Engineer: The target is a thiaminase-2/PQQC domain-containing protein from Spiroplasma, possibly just one domain of it. The site is a surface of helices and loops with both hydrophobic and polar side chains.

The target sequence: MTKFDELLSSIKKEYHNFLNHPFIIGIVKNEVTRQGFDYFINQNYYILVEVIRIWGSLLVKAHNEKQMVFLIRGLNIMIKYITQINQNYQCQELKNIKPSQITIDFINYLWELSLEGTYQDLIVAFSICSFGHYNFRQLILDTYLDLNELHPYYWWLLLYINDNQDLELQQKWVEYLNQELTDTTAEEMEKFKVIFYKVQQFENNFLNDCLKFNSYK

The starting minibinder, 64 residues long: MKMDLVLGRTYYRLYKKYPKEETNEAHNALKEYLEENEEEFSKLSEEELQARADRFVDEYFASR

Here is the predicted structure of the unmutated complex.
């Protein structure tokens, strides 16, 4: 069992709840209100910009070329995604977005890891985000067989499924994490399990928060 | 821009027709083709770019 498999096993329930979360599936099924979608996109944009900044702290922590090459690749992917969103949707300016308390708490947690944690702590935190979204993308493709251009959010769905983080990239991410954690102790692994849990819970809570605009009953 | 939408639409259509591995291979080849010619293709409309992508994919599978 690899180090990544051990971490993922430790959050099996929380990860299952993420993959079955009704908000993204609701977008696919055209069950999310425009207000809910707009809220999601702007909150997500706010989070992505802050994640890019926190990702920059990994460059400060990096000690070799292999780490730096991996980090630059990840940064380019995130920048490309933000660019794609802005080309298809006019997000609010960052100063005008009011982050939710859940968004603030997630960002503060990641900043705490950045300031007080190690390179490995942050790599562990970001790896579950990447892995989770890759598999959610696959579930969407398997579940929604006939997406068409009449769908009001088809542009977002097309961008989400045109994730240049395909199976090859996903395997490289898992491979990289396993290499970084090769010499970790059992005590360190227990710390990483806590990080996996908290990050997955923050993602689940973020999506739960987005549902509030679909419950006018 | 419009290249990302063409890539996403083409991937979705391939995913419905072909096994996941073949879809990924064809899509990666298409992505490389579009990127290698990005300056030329950026001048095309979305519909024109989609037609070029469709032709590339048809030829890709015809050559197998």
């Amino acid at each position: 069992m690899t180090k990544f498999d051990e971490l993922l096993s430790s959050i099996k329930k929380e990860y299952h709840n993420f993959l079955n979360h009704p908000f993204i599936i609701g977008i696919v099924k055209n069950e999310v209100t425009r207000q809910g979608f707009d809220y999601f996109i702007n909150q997500n944009y706010y989070i992505l910009v802050e994640v890019i900044r926190i990702w920059g702290s990994l460059l400060v922590k990096a000690h070799n070329e292999k780490q730096m090459v991996f980090l630059i690749r990840g940064l380019n992917i995130m920048i490309k995604y933000i660019t794609q969103i802005n080309q298809n949707y006019q997000c609010q300016e960052l100063k005008n977005i009011k982050p939710s308390q859940i968004t603030i708490d997630f960002i503060n947690y990641l900043w705490e890891l950045s300031l007080e944690g190690t390179y490995q702590d942050l790599i562990v935190a970001f790896s579950i985000c990447s892995f989770g979204h890759y598999n959610f993308r696959q579930l969407i493709l398997d579940t929604y067989l006939d997406l068409n251009e009449l769908h009001p959010y088809y542009w977002w769905l097309l961008l989400y499924i045109n994730d240049n983080q395909d199976l090859e990239l996903q395997q490289k991410w898992v491979e990289y994490l396993n290499q970084e954690l090769t010499d970790t102790t059992a005590e360190e692994m227990e710390k990483f399990k806590v990080i996996f849990y908290k990050v997955q819970q923050f993602e689940n809570n973020f999506l739960n928060d987005c549902l509030k605009f679909n419950s006018y009953k | 821009m419009k290249m990302d939408l063409v890539l996403g639409r083409t991937y979705y259509r391939l995913y419905k027709k072909y096994p996941k591995e073949e879809t990924n291979e064809a899509h990666n080849a298409l992505k490389e083709y579009l990127e290698e010619n990005e300056e030329e293709f950026s001048k095309l409309s979305e519909e024109e770019l989609q037609a070029r992508a469709d032709r590339f994919v048809d030829e890709y599978f015809a050559s197998r």

Analyst: All structures and binding effects here are computed predictions, so experiments might show something different.

Engineer: The first mutation is Lys16Asn, in binder helix 1. The starting design has no reliable placement on the target, so Lys16 has no assignable partners. How would you describe the impact on binding?

Analyst: Negative, most likely. The variant cannot be placed reliably either, so contacts do not explain the predicted loss. The starting design remains the current lead.

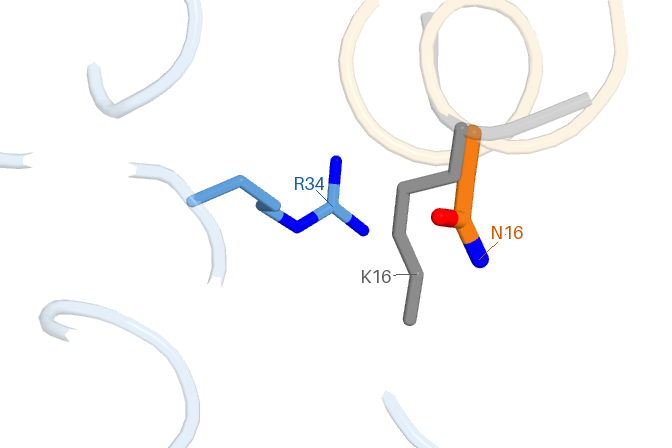
Lys16Asn near target Arg34, with the old binder laid onto the new pose, the old side chain in gray, the new one in orange and the target residue in blue. These views use one predicted model apiece and draw its polar contacts as dashes; the text goes by what most predictions agree on, which may be fewer bonds.

Engineer: Binder Tyr12, also in helix 1, likewise has no dependable contacts. Does Tyr12Leu weaken or strengthen binding?

Analyst: It strengthens predicted binding, and this variant becomes the current lead. The binder now takes a defined position, with Leu12 against target Leu147, Tyr154 and Ile161. A compact aliphatic side chain probably fits this hydrophobic patch better than tyrosine's longer ring and hydroxyl.

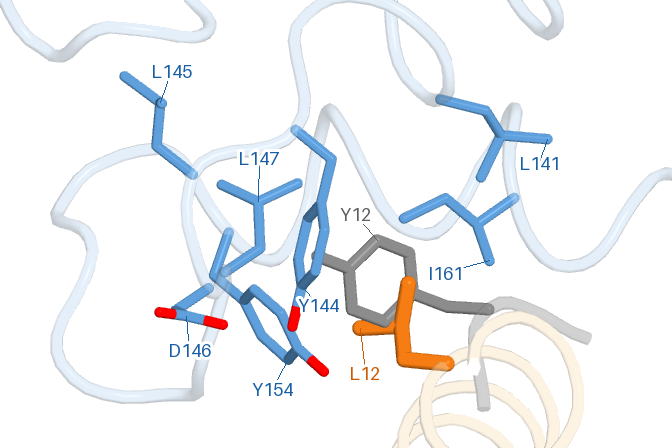
Tyr12Leu among target residues including Leu141, Tyr144, Leu147, Tyr154 and Ile161.

Engineer: In binder helix 2, Lys31 hydrogen-bonds to the backbone of target Asn162 and lies near the positive charge of target Lys80. Would you classify binding with Lys31Arg as increased, decreased or unchanged?

Analyst: Unchanged, by prediction. Arginine keeps the hydrogen bond and loses the close approach to target Lys80, but any relief of repulsion seems too small to matter. Lysine stays.

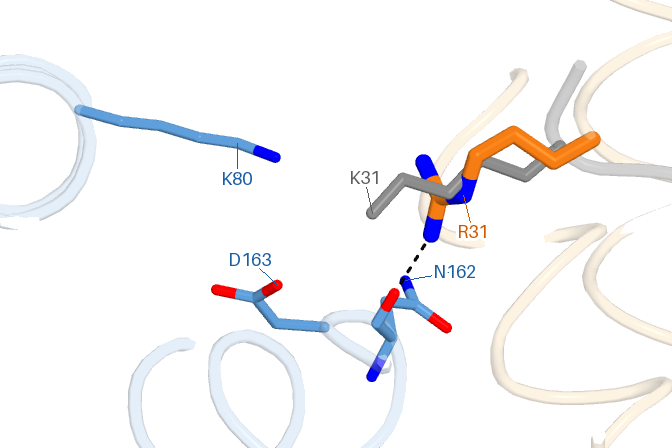
Lys31Arg with target Lys80, Asn162 and Asp163.

Engineer: Glu25, in the same binder helix, has no persistent contact with the target. What is the impact of Glu25Arg?

Analyst: Negligible, most likely, so it is not kept. Arginine finds no steady partner either, which probably explains why reversing the charge matters so little.

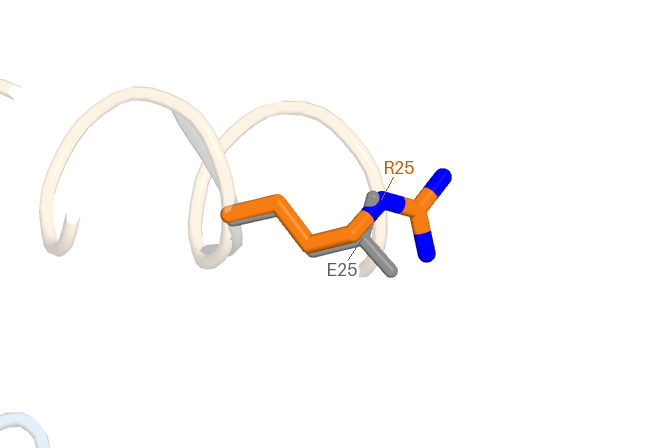
Glu25Arg, with no target residue close enough to draw.

Engineer: Leu5, in binder helix 1, rests against target Glu149 and Tyr154. Does Leu5Phe weaken or strengthen binding?

Analyst: Neither; predicted binding is steady. Phenylalanine keeps those partners and reaches target Leu158, while binder Asn28 loses its packing against target Asn164. The changes may offset each other, or both may be minor. Leucine stays.

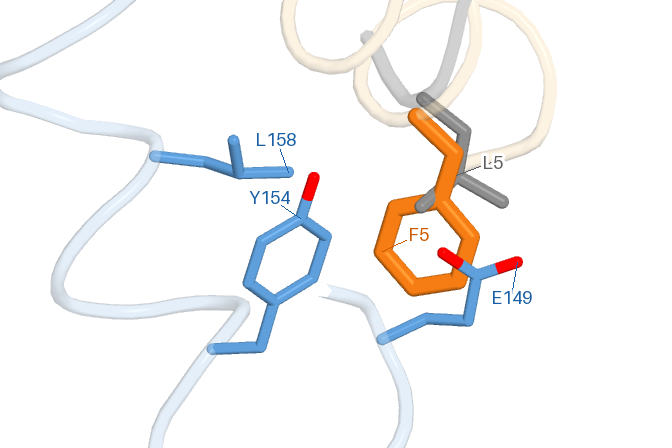
Leu5Phe with target Glu149, Tyr154 and Leu158.

Engineer: His27, in binder helix 2, lies against target Asn162. How would you classify binding with His27Thr?

Analyst: Decreased, in the prediction, so histidine stays. Threonine trades that packing for a hydrogen bond to target Asn164. Binder Asn24 gains a hydrogen bond to target Arg137, but binder Lys16 loses its salt bridge with target Asp146. Threonine probably cannot replace the ring's broad surface, and its beta-branched shape is less suited to a helix.

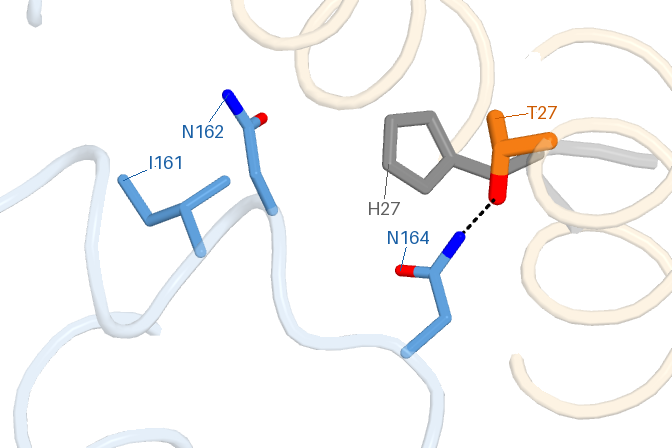
His27Thr with target Ile161, Asn162 and Asn164.

Engineer: Back at binder Leu5, which contacts target Glu149 and Tyr154, how would you describe the impact of Leu5Val?

Analyst: Most likely negligible, and the current lead stands. The shorter valine retains only target Glu149, while binder Lys16 settles against target Leu145. Reaching target Tyr154 from this position appears dispensable.

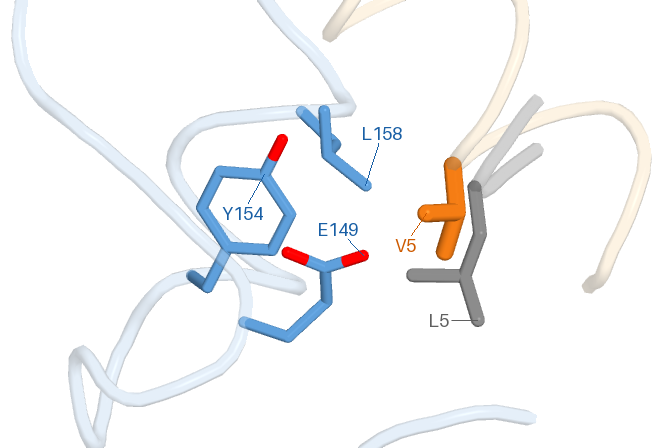
Leu5Val with target Glu149, Tyr154 and Leu158.

Engineer: Asn24, in binder helix 2, only grazes target Arg137 and Asn164. Does Asn24Phe weaken or strengthen binding?

Analyst: It weakens predicted binding, so asparagine stays. The ring lies against target Arg137, Asn164 and Leu167. Binder Leu7 also meets target Asn162, and target Asp142 gains a hydrogen bond from binder Tyr15 and a salt bridge with binder Lys20. However, binder Lys16 loses its salt bridge with target Asp146, and binder Lys20 its hydrogen bond to target Gln138. A bulky ring in this largely polar area may shift the binder into a poorer fit despite the new contacts.

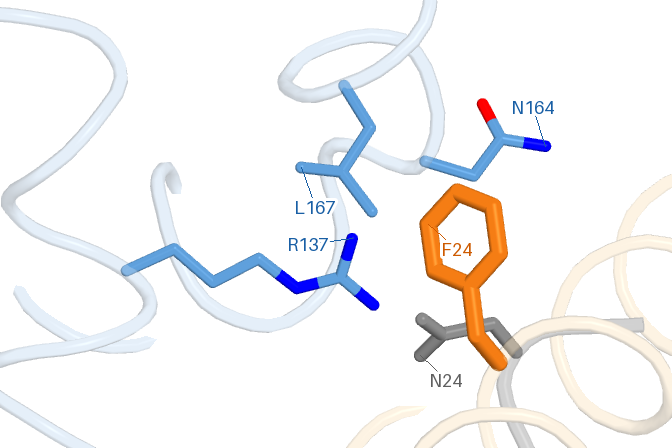
Asn24Phe with target Arg137, Asn164 and Leu167.

Engineer: Asp4, in binder helix 1, hydrogen-bonds through its backbone to target Asn162. Is binding increased, decreased or unchanged with Asp4Glu?

Analyst: Unchanged, as modelled. Glutamate preserves the charge and the backbone bond, which presumably depends little on side-chain length. Aspartate stays.

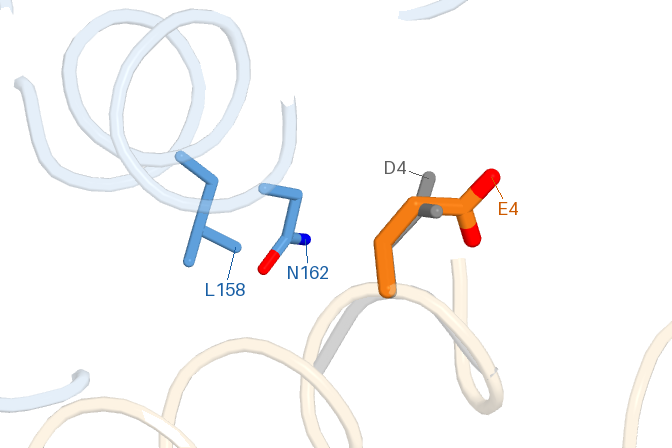
Asp4Glu with target Leu158 and Asn162.

Engineer: Met1, in the loop at the binder's N-terminus, brushes target Gln87. What impact does Met1Leu have?

Analyst: A negligible one, most likely, and it is not carried forward. Leucine makes similarly faint contact with target Asn88, suggesting that this end contributes little.

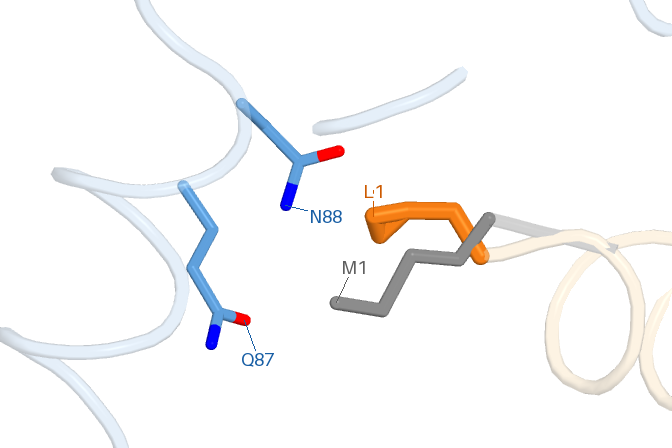
Met1Leu with target Gln87 and Asn88.

Engineer: Leu5Arg puts a positive charge where the binder's leucine meets target Glu149 and Tyr154. Does it weaken or strengthen binding?

Analyst: Neither; computed binding holds steady, and leucine stays. Arginine only skims target Glu149 and Leu158, forming no salt bridge. An opposite charge nearby does not guarantee a pairing, and hydrophobic packing here seems optional.

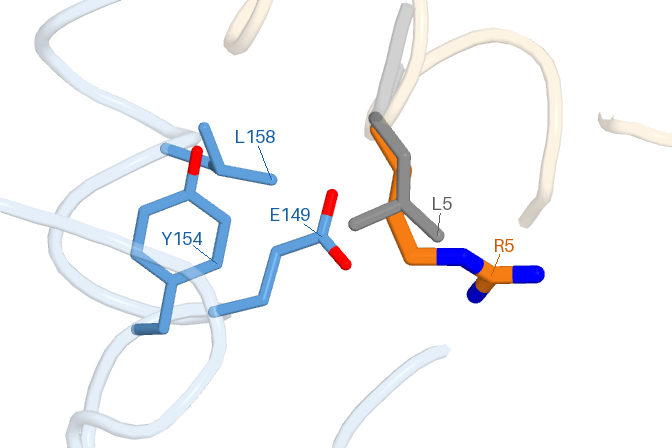
Leu5Arg with target Glu149, Tyr154 and Leu158.

Engineer: Glu25Asp shortens a binder side chain that has no stable target partner. How would you classify the effect?

Analyst: Predicted binding is unchanged. Aspartate does not engage the target either, so the shortening presumably has no contact to disturb. Glutamate stays.

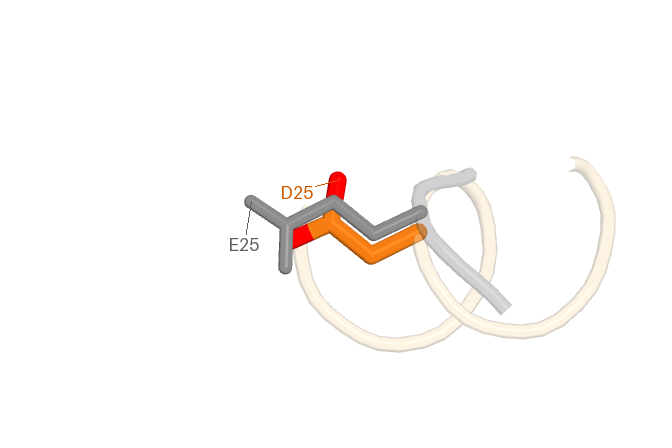
Glu25Asp, with no target residue near enough to show.

Engineer: Binder Leu12 sits against target Leu147, Tyr154 and Ile161. How would you describe the impact of Leu12Trp?

Analyst: Strongly negative, most likely. Predicted binding is far worse, and the binder no longer has a reliable placement. With tyrosine also faring poorly, the patch seems to accommodate leucine but not a large aromatic ring. Leucine stays.

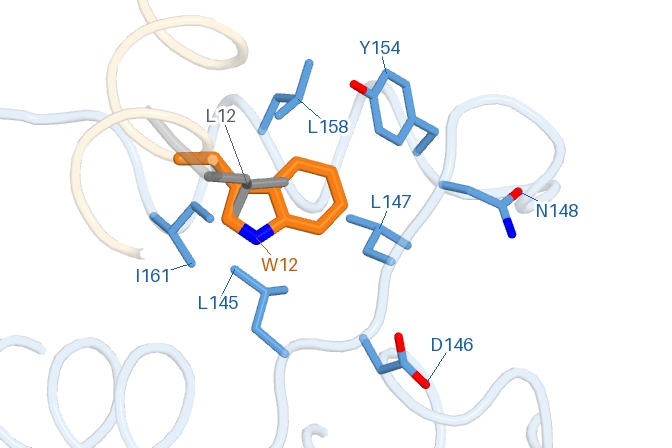
Leu12Trp among target residues including Leu147, Tyr154, Leu158 and Ile161.

Engineer: Lys31Ile removes the binder's charge near target Lys80, along with the group that bonds to target Asn162's backbone. Does that weaken or strengthen binding?

Analyst: Neither; it is predicted to stay level, so lysine remains. Isoleucine makes only light contact with target Asn162. Losing the repulsion may balance losing the hydrogen bond, or neither may matter much, which would also fit the arginine variant.

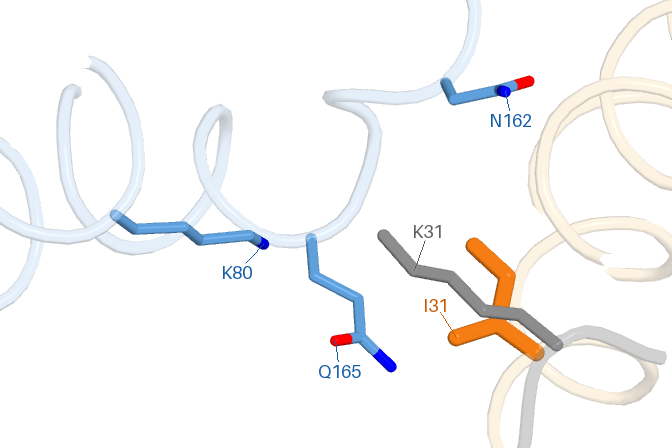
Lys31Ile with target Lys80, Asn162 and Gln165.

Engineer: Binder Met1 has just its glancing contact with target Gln87. Is binding increased, decreased or unchanged with Met1Ile?

Analyst: Unchanged, according to the prediction. Isoleucine has no lasting target contact, again suggesting that the terminus is peripheral. Methionine stays.

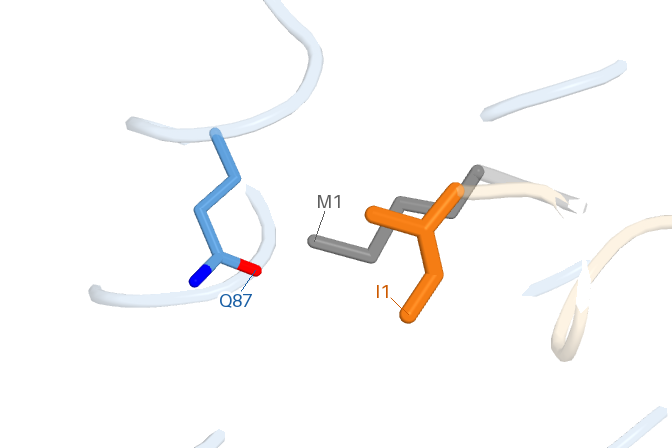
Met1Ile with target Gln87.

Engineer: Glu25Ala removes the charge from binder position 25, where glutamate lacks a consistent target contact. What is the impact?

Analyst: Negligible, most likely. Alanine has no steady partner either, and its preference for helices brings no evident benefit. The current lead stands.

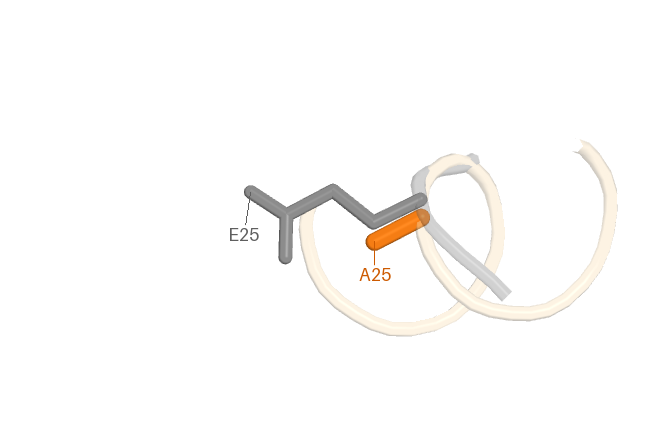
Glu25Ala, with no target residue within drawing range.

Engineer: Does Leu5Pro, replacing the binder leucine that touches target Glu149 and Tyr154, weaken or strengthen binding?

Analyst: It weakens modelled binding and is not kept. Proline only brushes target Tyr154 and Leu158. Arginine also gives up packing here without a penalty, so the likelier cause is the backbone: proline restricts its geometry and lacks an amide hydrogen, which may distort helix 1.

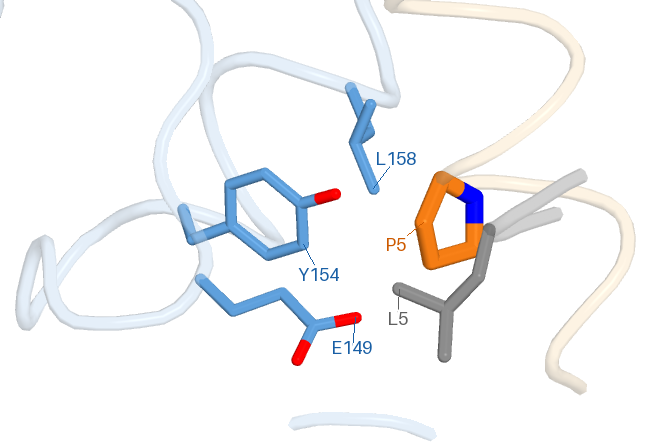
Leu5Pro with target Glu149, Tyr154 and Leu158.

Engineer: Asn28, in binder helix 2, both hydrogen-bonds to target Asn164 and rests against it. How would you classify binding with Asn28Gln?

Analyst: Increased, by a large predicted margin, making this the current lead. Glutamine keeps the hydrogen bond but not the packing. Over in helix 1, binder Leu5 and Arg9 now lie against target Leu147, and Arg9 hydrogen-bonds to that residue's backbone. The extra methylene may preserve the polar link while letting helix 1 settle against the target's loop.

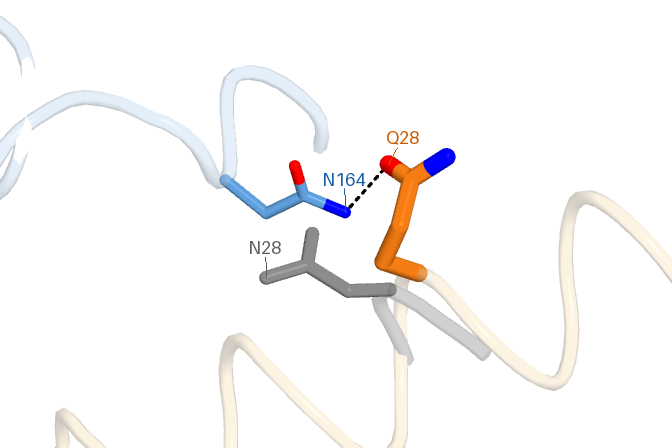
Asn28Gln with target Asn164.

Engineer: Which design is best overall?

Analyst: Tyr12Leu+Asn28Gln, which has a confidently modelled interface and far better predicted binding than the start.

Its sequence: MKMDLVLGRTYLRLYKKYPKEETNEAHQALKEYLEENEEEFSKLSEEELQARADRFVDEYFASR

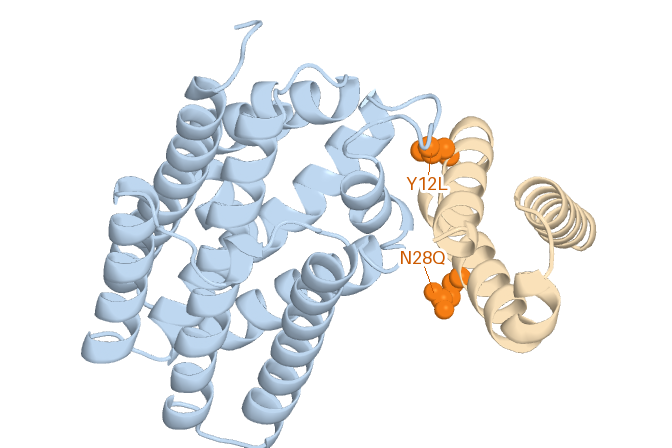
The whole final complex, with the target in pale blue, the binder in pale orange and the Tyr12Leu+Asn28Gln side chains as orange spheres.

Engineer: What does this target want from a binder?

Analyst: The predictions favor a hydrophobic anchor on helix 1 and polar links from helix 2. The anchor is a medium-sized aliphatic side chain, binder Leu12, which in the final complex meets target Tyr144, Leu147 and Ile161. Beside it, binder Tyr11 covers target Arg137, Leu141 and Ile161, binder Tyr15 hydrogen-bonds to target Gln138 and Asp142, and binder Arg9 holds target Leu147, though no variant tests these neighbors. The backbones of binder Asp4 and Gly8 bond to target Asn162.

On binder helix 2, the predictions favor Asn24, His27 and the longer amide of Gln28, all hydrogen-bonding to target Asn164. Binder Lys20, also untested, adds a salt bridge with target Asp166.

Binder positions 1, 4, 25 and 31 tolerate the mutations tried without predicted gain, as does position 5 apart from proline. The changes to avoid, by these predictions, are large aromatics at binder position 12, phenylalanine at 24, threonine at 27 and proline at 5. Asparagine at 16 is also disfavored, though that evidence comes only from the starting design.